Fitting a helical minibinder to a bacterial redox protein

An arginine marked this site on our target, a bacterial redox protein. It sat on a strand, beside a patch of leucines, and offered a partner a positive charge, a long side chain and an accessible backbone.

The target sequence was: MYELIGYEKFRNTPSVRFFDVTIATSNIRDLVFHEGPAVSPNNDEDGNWQFYLHPNQEDNLLALTGGRTFFLVNFAWEQPFHVVRLEAGKEILRLPPGTFHRSVSDPDGSLVLNQGVRTERGNIASEFRVYNSGTIPRLQRLLAQVQQPEETAPAIAPRAEVTELHSHTQYFAA

The starting binder, 77 residues long, was: SREEEREAHLDIIGRWLRSVRRKGSAELAVDLIGLYAQFSQYSEEQVEQAIAAAERFARGEASADETKEELRRVFSQ

In silico complex, binder last:
Amino acid sequence: MYELIGYEKFRNTPSVRFFDVTIATSNIRDLVFHEGPAVSPNNDEDGNWQFYLHPNQEDNLLALTGGRTFFLVNFAWEQPFHVVRLEAGKEILRLPPGTFHRSVSDPDGSLVLNQGVRTERGNIASEFRVYNSGTIPRLQRLLAQVQQPEETAPAIAPRAEVTELHSHTQYFAA
Amino acid sequence: SREEEREAHLDIIGRWLRSVRRKGSAELAVDLIGLYAQFSQYSEEQVEQAIAAAERFARGEASADETKEELRRVFSQ
């Protein structure tokens, strides 16, 4: 199941205290910058939603600035589809391995640090594969139930000036 | 390698610094760089030095590129 791990409470005490939101077991640190409203991963050419899924990686997502709306699908969950907000100063979002996830940055963009925990079987090729909802029947059926036509036609292609930059995959972001 | 990861982070931070300067929000750099350095498990001295570099940037005393170079020096030690 996904988790929201709060840390805002320690930042709002009368005395300035930093609480430790460091994930000590993290071995991957991915810094992801969106300068404006970006869909990650992008939709395909026909407007179908696409998702990341990490078979061998747990994500621990912290917004350093801005916010993102996450669209999560995991068929092992009692309710497979969730819409979750990630905002700076609020919570860390933890995603277990095998969770389809797609996000949209706020209009002013976002900068997100992922304190990932990747097993020895994980690598960039296995963990950053993009899954197209139009070619996965179970995912396509689920999204058809939760998407309305007007809800599935957001800014499908991000503007050319709005890029998603991953710190360890920037060589692929040409 | 850890050096390649650090350079990738610095590139992203540099782009973010230019963005907030352009938007008139450069004061955000202090908290963001401090949190980044802390969550990246740099030493307390490195965190303090990174915050100082971000403070110079926020005051307009350093450009985004100058701040990126200062952070490279701080995080390489």
């Amino acid at each position: 199941m996904y988790e929201l791990i709060g840390y805002e409470k320690f930042r709002n005490t009368p005395s300035v205290r930093f609480f430790d939101v460091t994930i000590a077991t993290s071995n991957i640190r991915d810094l992801v910058f969106h300068e404006g409203p970006a869909v990650s991963p992008n939709n395909d050419e026909d407007g179908n939603w696409q998702f990341y899924l990490h078979p061998n990686q747990e994500d621990n997502l912290l917004a350093l600035t801005g916010g993102r709306t996450f669209f999560l699908v995991n068929f092992a969950w009692e309710q497979p589809f969730h819409v979750v907000r990630l905002e700076a100063g609020k919570e860390i979002l933890r995603l277990p391995p095998g969770t389809f996830h797609r996000s949209v940055s706020d209009p002013d963009g976002s900068l997100v640090l992922n304190q990932g925990v990747r097993t020895e079987r994980g690598n960039i090729a296995s963990e950053f594969r993009v899954y197209n909802s139009g070619t996965i029947p179970r995912l396509q059926r689920l999204l058809a139930q939760v998407q309305q036509p007007e809800e599935t036609a957001p800014a499908i292609a991000p503007r050319a000036e709005v890029t998603e930059l991953h710190s360890h995959t920037q060589y692929f972001a040409a | 390698s850890r050096e390649e990861e650090r350079e990738a982070h610095l590139d992203i931070i540099g782009r973010w610094l230019r963005s907030v300067r352009r938007k008139g929000s450069a004061e955000l750099a202090v908290d963001l760089i401090g949190l980044y350095a802390q969550f990246s498990q740099y030493s307390e001295e490195q965190v303090e030095q990174a915050i100082a570099a971000a403070e110079r940037f926020a005051r307009g005393e350093a450009s985004a590129d100058e701040t990126k170079e200062e952070l490279r020096r701080v995080f390489s030690q």

Every complex described here was modeled, and every binding outcome was predicted from those models rather than measured. Each design was made from the best one so far, the baseline, and compared with it.

We begin in the binder's first helix, with His9→Trp and Ile12→Leu. His9 hydrogen-bonded to the backbone of that target arginine, Arg29, and lay against Leu31, while Ile12 touched target Leu31 and Leu165. The pair was predicted to bind worse and was dropped. The model could not place this binder reliably, so neither edit could be blamed through its contacts.

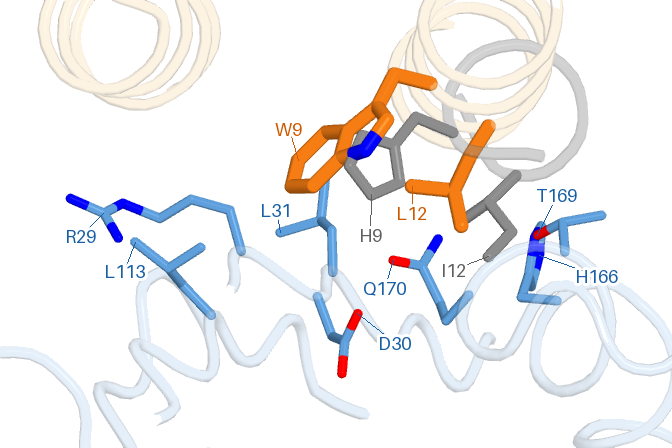
His9→Trp and Ile12→Leu near target Arg29 and Leu31, with old side chains in gray, new ones in orange and target residues in blue. Here and below, any dashes link polar atoms that lie close in one sampled model; the text counts only contacts that most of the models share.

Next came Ile13→Leu in the first helix and Ser25→Lys in the second. Ile13 only grazed target Leu31, and Ser25 had no lasting contact. Predicted binding was much stronger, and this became the baseline. Leu13 now rested on Leu31, Lys25 stayed free, and binder Glu5 engaged target Arg29. Leucine's shape may have suited the nonpolar patch better, though the edits were never separated.

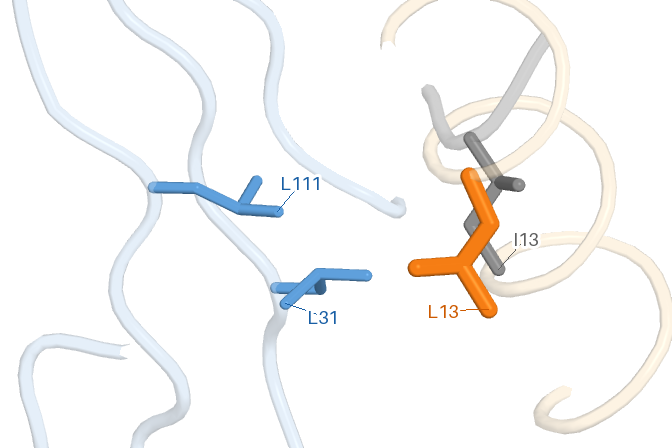
Ile13→Leu beside target Leu31 and Leu111.

Ser1→Ile, at the binder's tip, was paired with Leu32→Tyr in the second helix. Ser1 shared a backbone hydrogen bond with target Phe172, and Leu32 sat against target Leu64, Thr65 and Leu111. These edits were expected to hurt badly and were discarded. Ile1 held no contact, Tyr32 lost Leu111, and the binder shifted. The large ring may have lacked room, but the lost hydrogen bond could also have mattered.

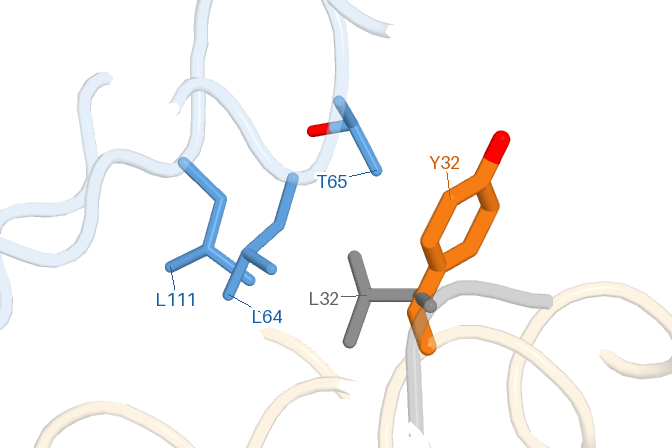
Leu32→Tyr among target Leu64, Thr65 and Leu111.

Lys23→His changed a first-helix residue that just brushed target Glu35. Predicted binding was weaker, so lysine stayed. His23 found no steady partner, and binder Tyr36 lost target Leu113. Histidine is shorter and mostly neutral, so it probably gave up some attraction to the glutamate.

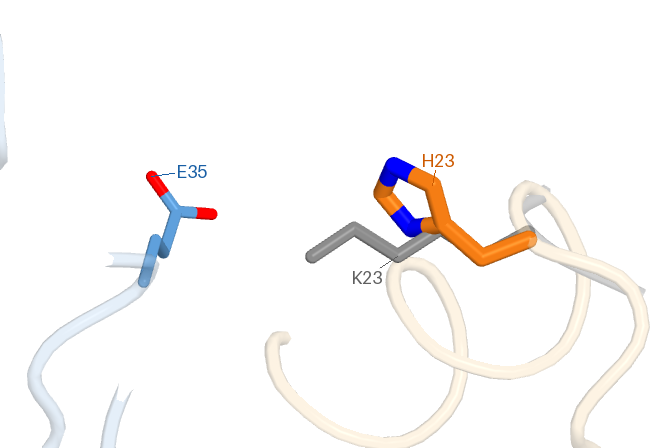
Lys23→His near target Glu35.

Asp31→Met altered a second-helix residue in faint contact with target Lys9 and Phe10. It was predicted to impair binding severely, and the baseline stood. Met31 leaned on target Val16, while binder Phe39 lost target Ile92 and Gln115. A negative charge likely suited the neighborhood of target Lys9 and Arg11 better than a greasy side chain did.

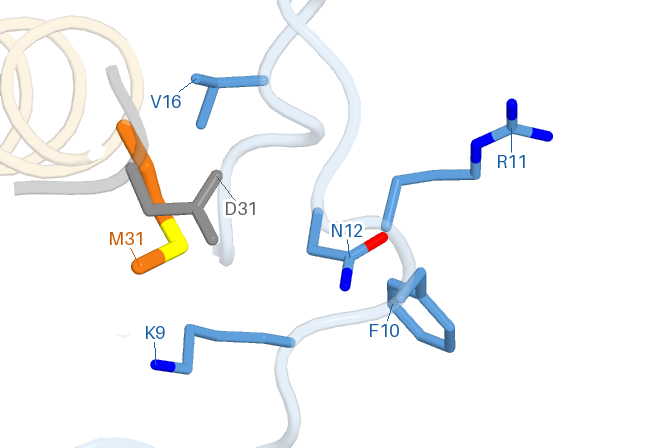
Asp31→Met near target Lys9, Phe10, Arg11 and Val16.

Ala8→Ser and Ser19→Lys both lay in the first helix, where Ala8 touched target Ser167 and Ser19 skimmed target Phe33. Predicted binding was about the same, and neither was kept. Ser8 retained Ser167, and Lys19 hydrogen-bonded to the backbones of target Glu35 and Asp108. Binder Glu5, however, lost its hydrogen bond and packing with Arg29, so gains and losses may have canceled.

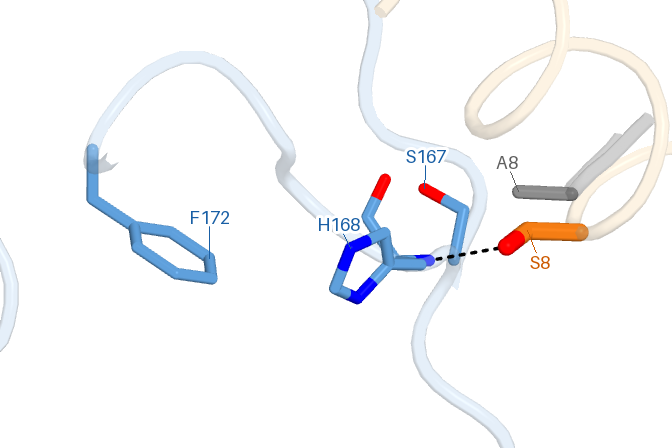
Ala8→Ser beside target Ser167, His168 and Phe172.

Glu5→Gln and Ile12→Val followed in the same helix. Glu5 held target Arg29 through a salt bridge, packing and a hydrogen bond to its backbone, and Ile12 touched target Leu31, Leu165 and Ser167. By the model, this design was far less likely to bind, and it was set aside. Gln5 hardly reached Arg29, Val12 lost Ser167, and the binder moved. Either the missing charge or the shorter side chain could have been responsible.

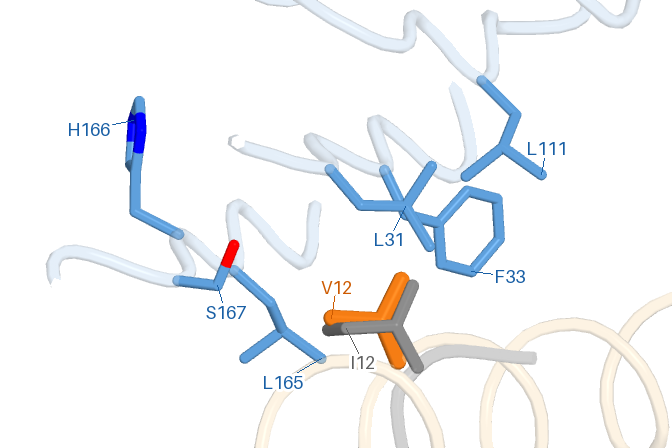
Ile12→Val among target Leu31, Phe33, Leu165 and Ser167.

Leu32→Ala returned to the position facing target Leu64, Thr65 and Leu111. This single edit was predicted to improve binding greatly and entered the baseline. Ala32 touched only Leu64, but binder Ser19 gained contacts with target Phe33 and Glu35, and binder Lys23 bonded to the Glu35 backbone. A small residue probably let the neighboring helix settle closer, which also fit the tyrosine result.

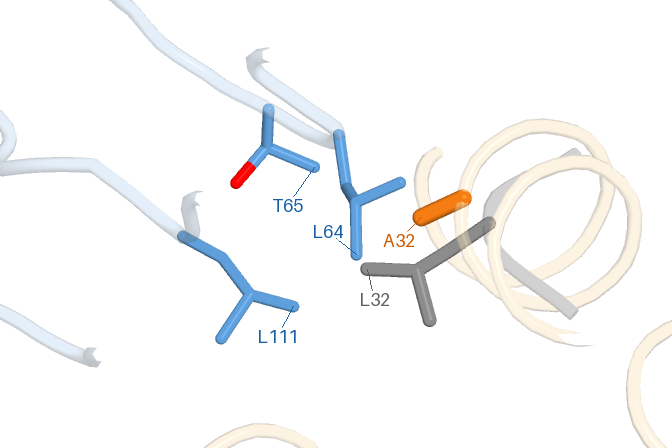
Leu32→Ala facing target Leu64, Thr65 and Leu111.

Farther along the second helix, Phe39→Ala replaced a ring that touched target Val21, Thr22, Leu62, Ile92 and Gln115. The design was predicted to bind better and became the baseline. Ala39 kept only Gln115, while binder Asp31 and Leu35 reached target Phe18, and Leu35 also met target Leu62. For all its contacts, the ring may have held the rest of the helix away.

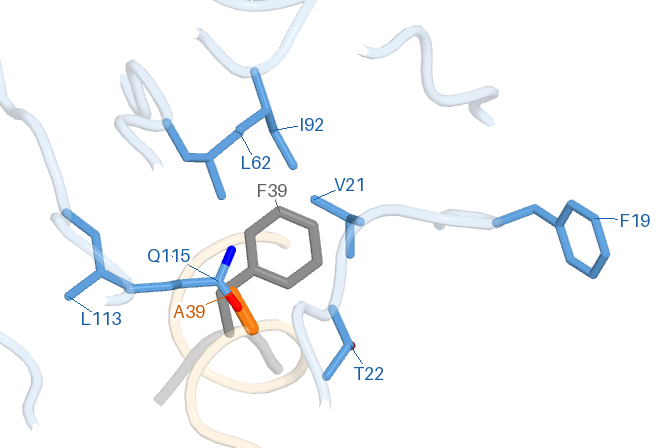
Phe39→Ala among target Val21, Thr22, Leu62, Ile92 and Gln115.

Gln38→Ile in the second helix came with Ile51→Leu in the third. Gln38 lay against target Phe18 and hydrogen-bonded to its backbone, while its own backbone bonded to target Thr22. Ile51 had no regular partner. Predicted binding hardly moved, and the baseline remained. Ile38 kept the Thr22 bond and touched target Phe18 and Val21, and Leu51 met target Val16. Nonpolar contact perhaps made up for the lost hydrogen bond.

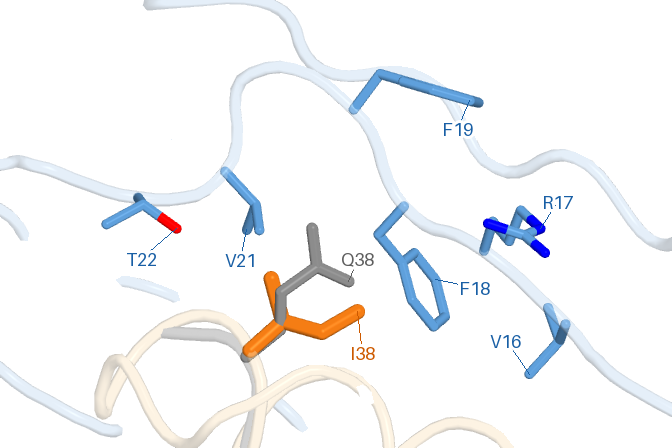
Gln38→Ile beside target Phe18, Val21 and Thr22.

Trp16→Tyr swapped the first-helix ring that rested on target Phe33, Thr65 and Leu111. It was expected neither to help nor to hurt, and tryptophan stayed. Tyrosine reached the same residues, suggesting that either aromatic ring could cover this surface.

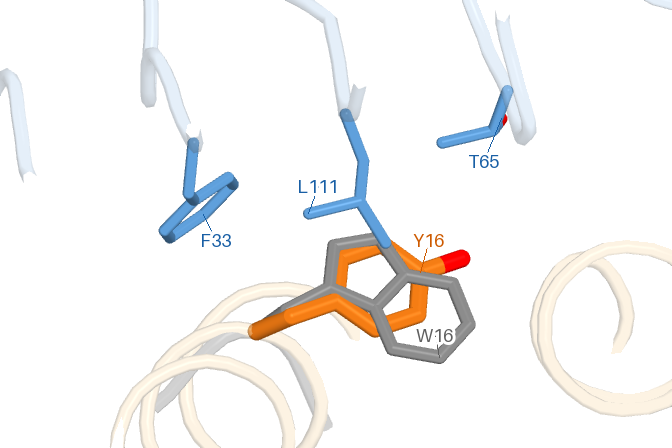
Trp16→Tyr against target Phe33, Thr65 and Leu111.

Tyr36→Trp made the opposite swap in the second helix, over target Leu64 and Leu113. The design was predicted to bind about as well and was not adopted. Trp36 retained only Leu113, so the larger ring apparently found nothing more to grip.

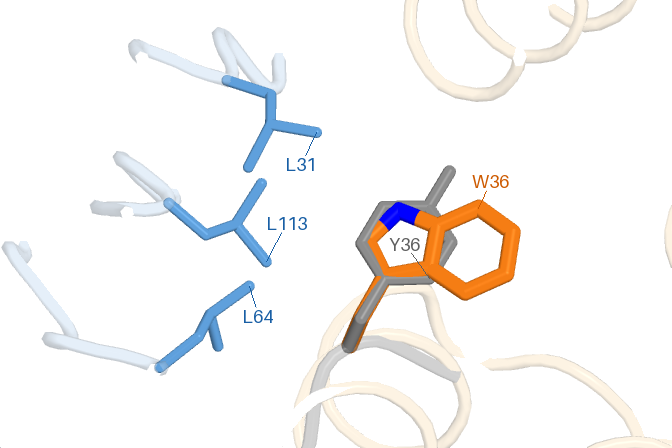
Tyr36→Trp near target Leu31, Leu64 and Leu113.

Ile51→Val revisited the third-helix residue that had no steady target contact. Predicted binding was essentially unchanged, as was the baseline. Val51 touched target Val16, a contact probably too peripheral to matter.

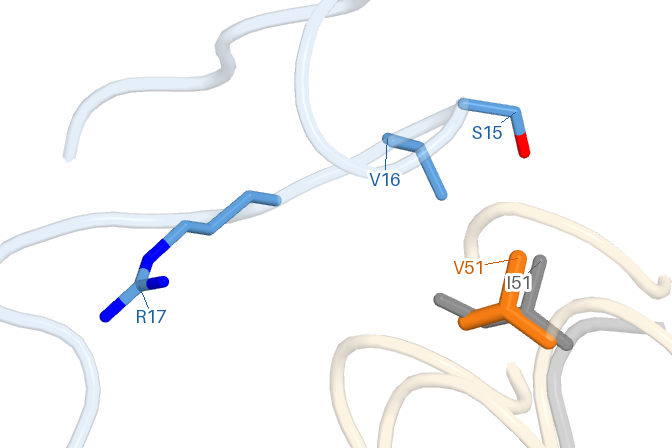
Ile51→Val near target Ser15, Val16 and Arg17.

Ile51→Asp put a charge at that same unengaged position. By the model, binding was about as likely as before, and isoleucine remained. Asp51 only skimmed target Ser15, Val16 and Arg17, while binder Asp31 and Leu35 traded target Phe18 for Phe19. This edge of the interface seemed to tolerate quite different chemistry.

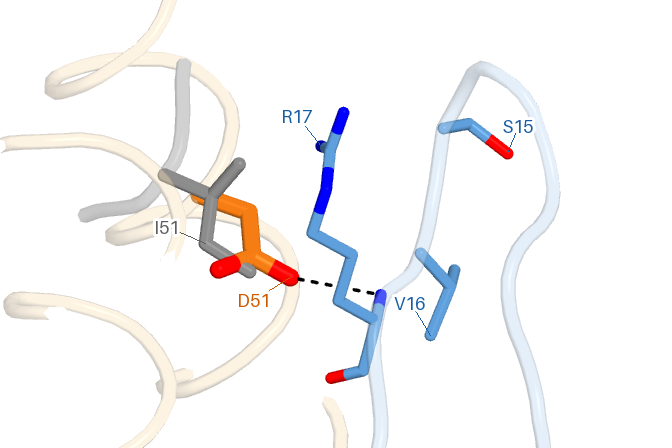
Ile51→Asp near target Ser15, Val16 and Arg17.

Glu5→Gln, this time alone, neutralized the salt-bridge partner of target Arg29. Predicted binding held about level, and the edit was not kept. Gln5 barely reached target Arg29 and Phe172, but binder Ala39 and Gln41 picked up contacts with the arginine, perhaps compensating. This pointed toward Ile12→Val as the costlier half of the earlier pair, although the baseline had since changed.

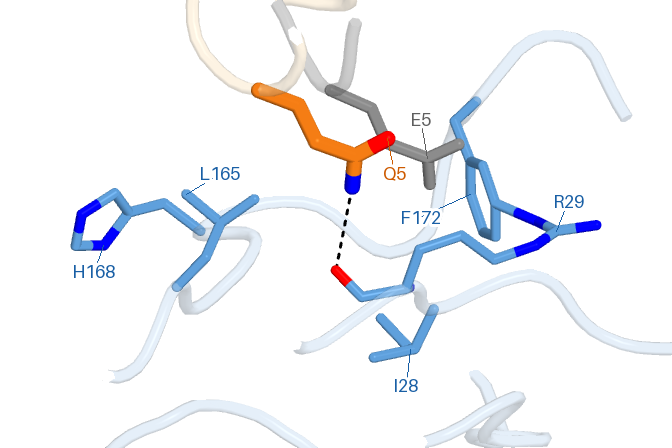
Glu5→Gln beside target Arg29 and Phe172.

The best design overall carried Ile13→Leu, Ser25→Lys, Leu32→Ala and Phe39→Ala, and it was predicted to bind far better than the start, with a confidently modeled interface.

Its sequence was: SREEEREAHLDILGRWLRSVRRKGKAELAVDAIGLYAQASQYSEEQVEQAIAAAERFARGEASADETKEELRRVFSQ

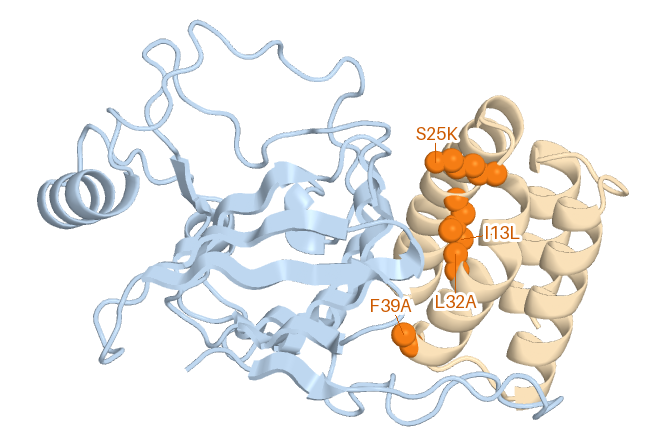
The final complex, with the target in pale blue, the binder in pale orange and the side chains that differ from the start as orange spheres.

So what did this target want from a binder? The predictions favored a nonpolar face over its strands, with binder Ile12 and Leu13 on target Leu31, binder Leu35 on target Leu62 and Leu64, and either tyrosine or tryptophan at binder positions 16 and 36. They favored alanine at binder positions 32 and 39, where less bulk appeared to let other residues engage.

Around that core, the favored design kept binder His9 on the backbone of target Arg29, an acid at position 31 near target Lys9 and Arg11, and a lysine at 23 near target Glu35. Binder positions 5 and 51 were more forgiving in that design. The predictions argued against bulky residues at 32 and 39, against giving up the charges at 23 and 31, and, less certainly because those edits came in pairs, against disturbing His9 or Ile12.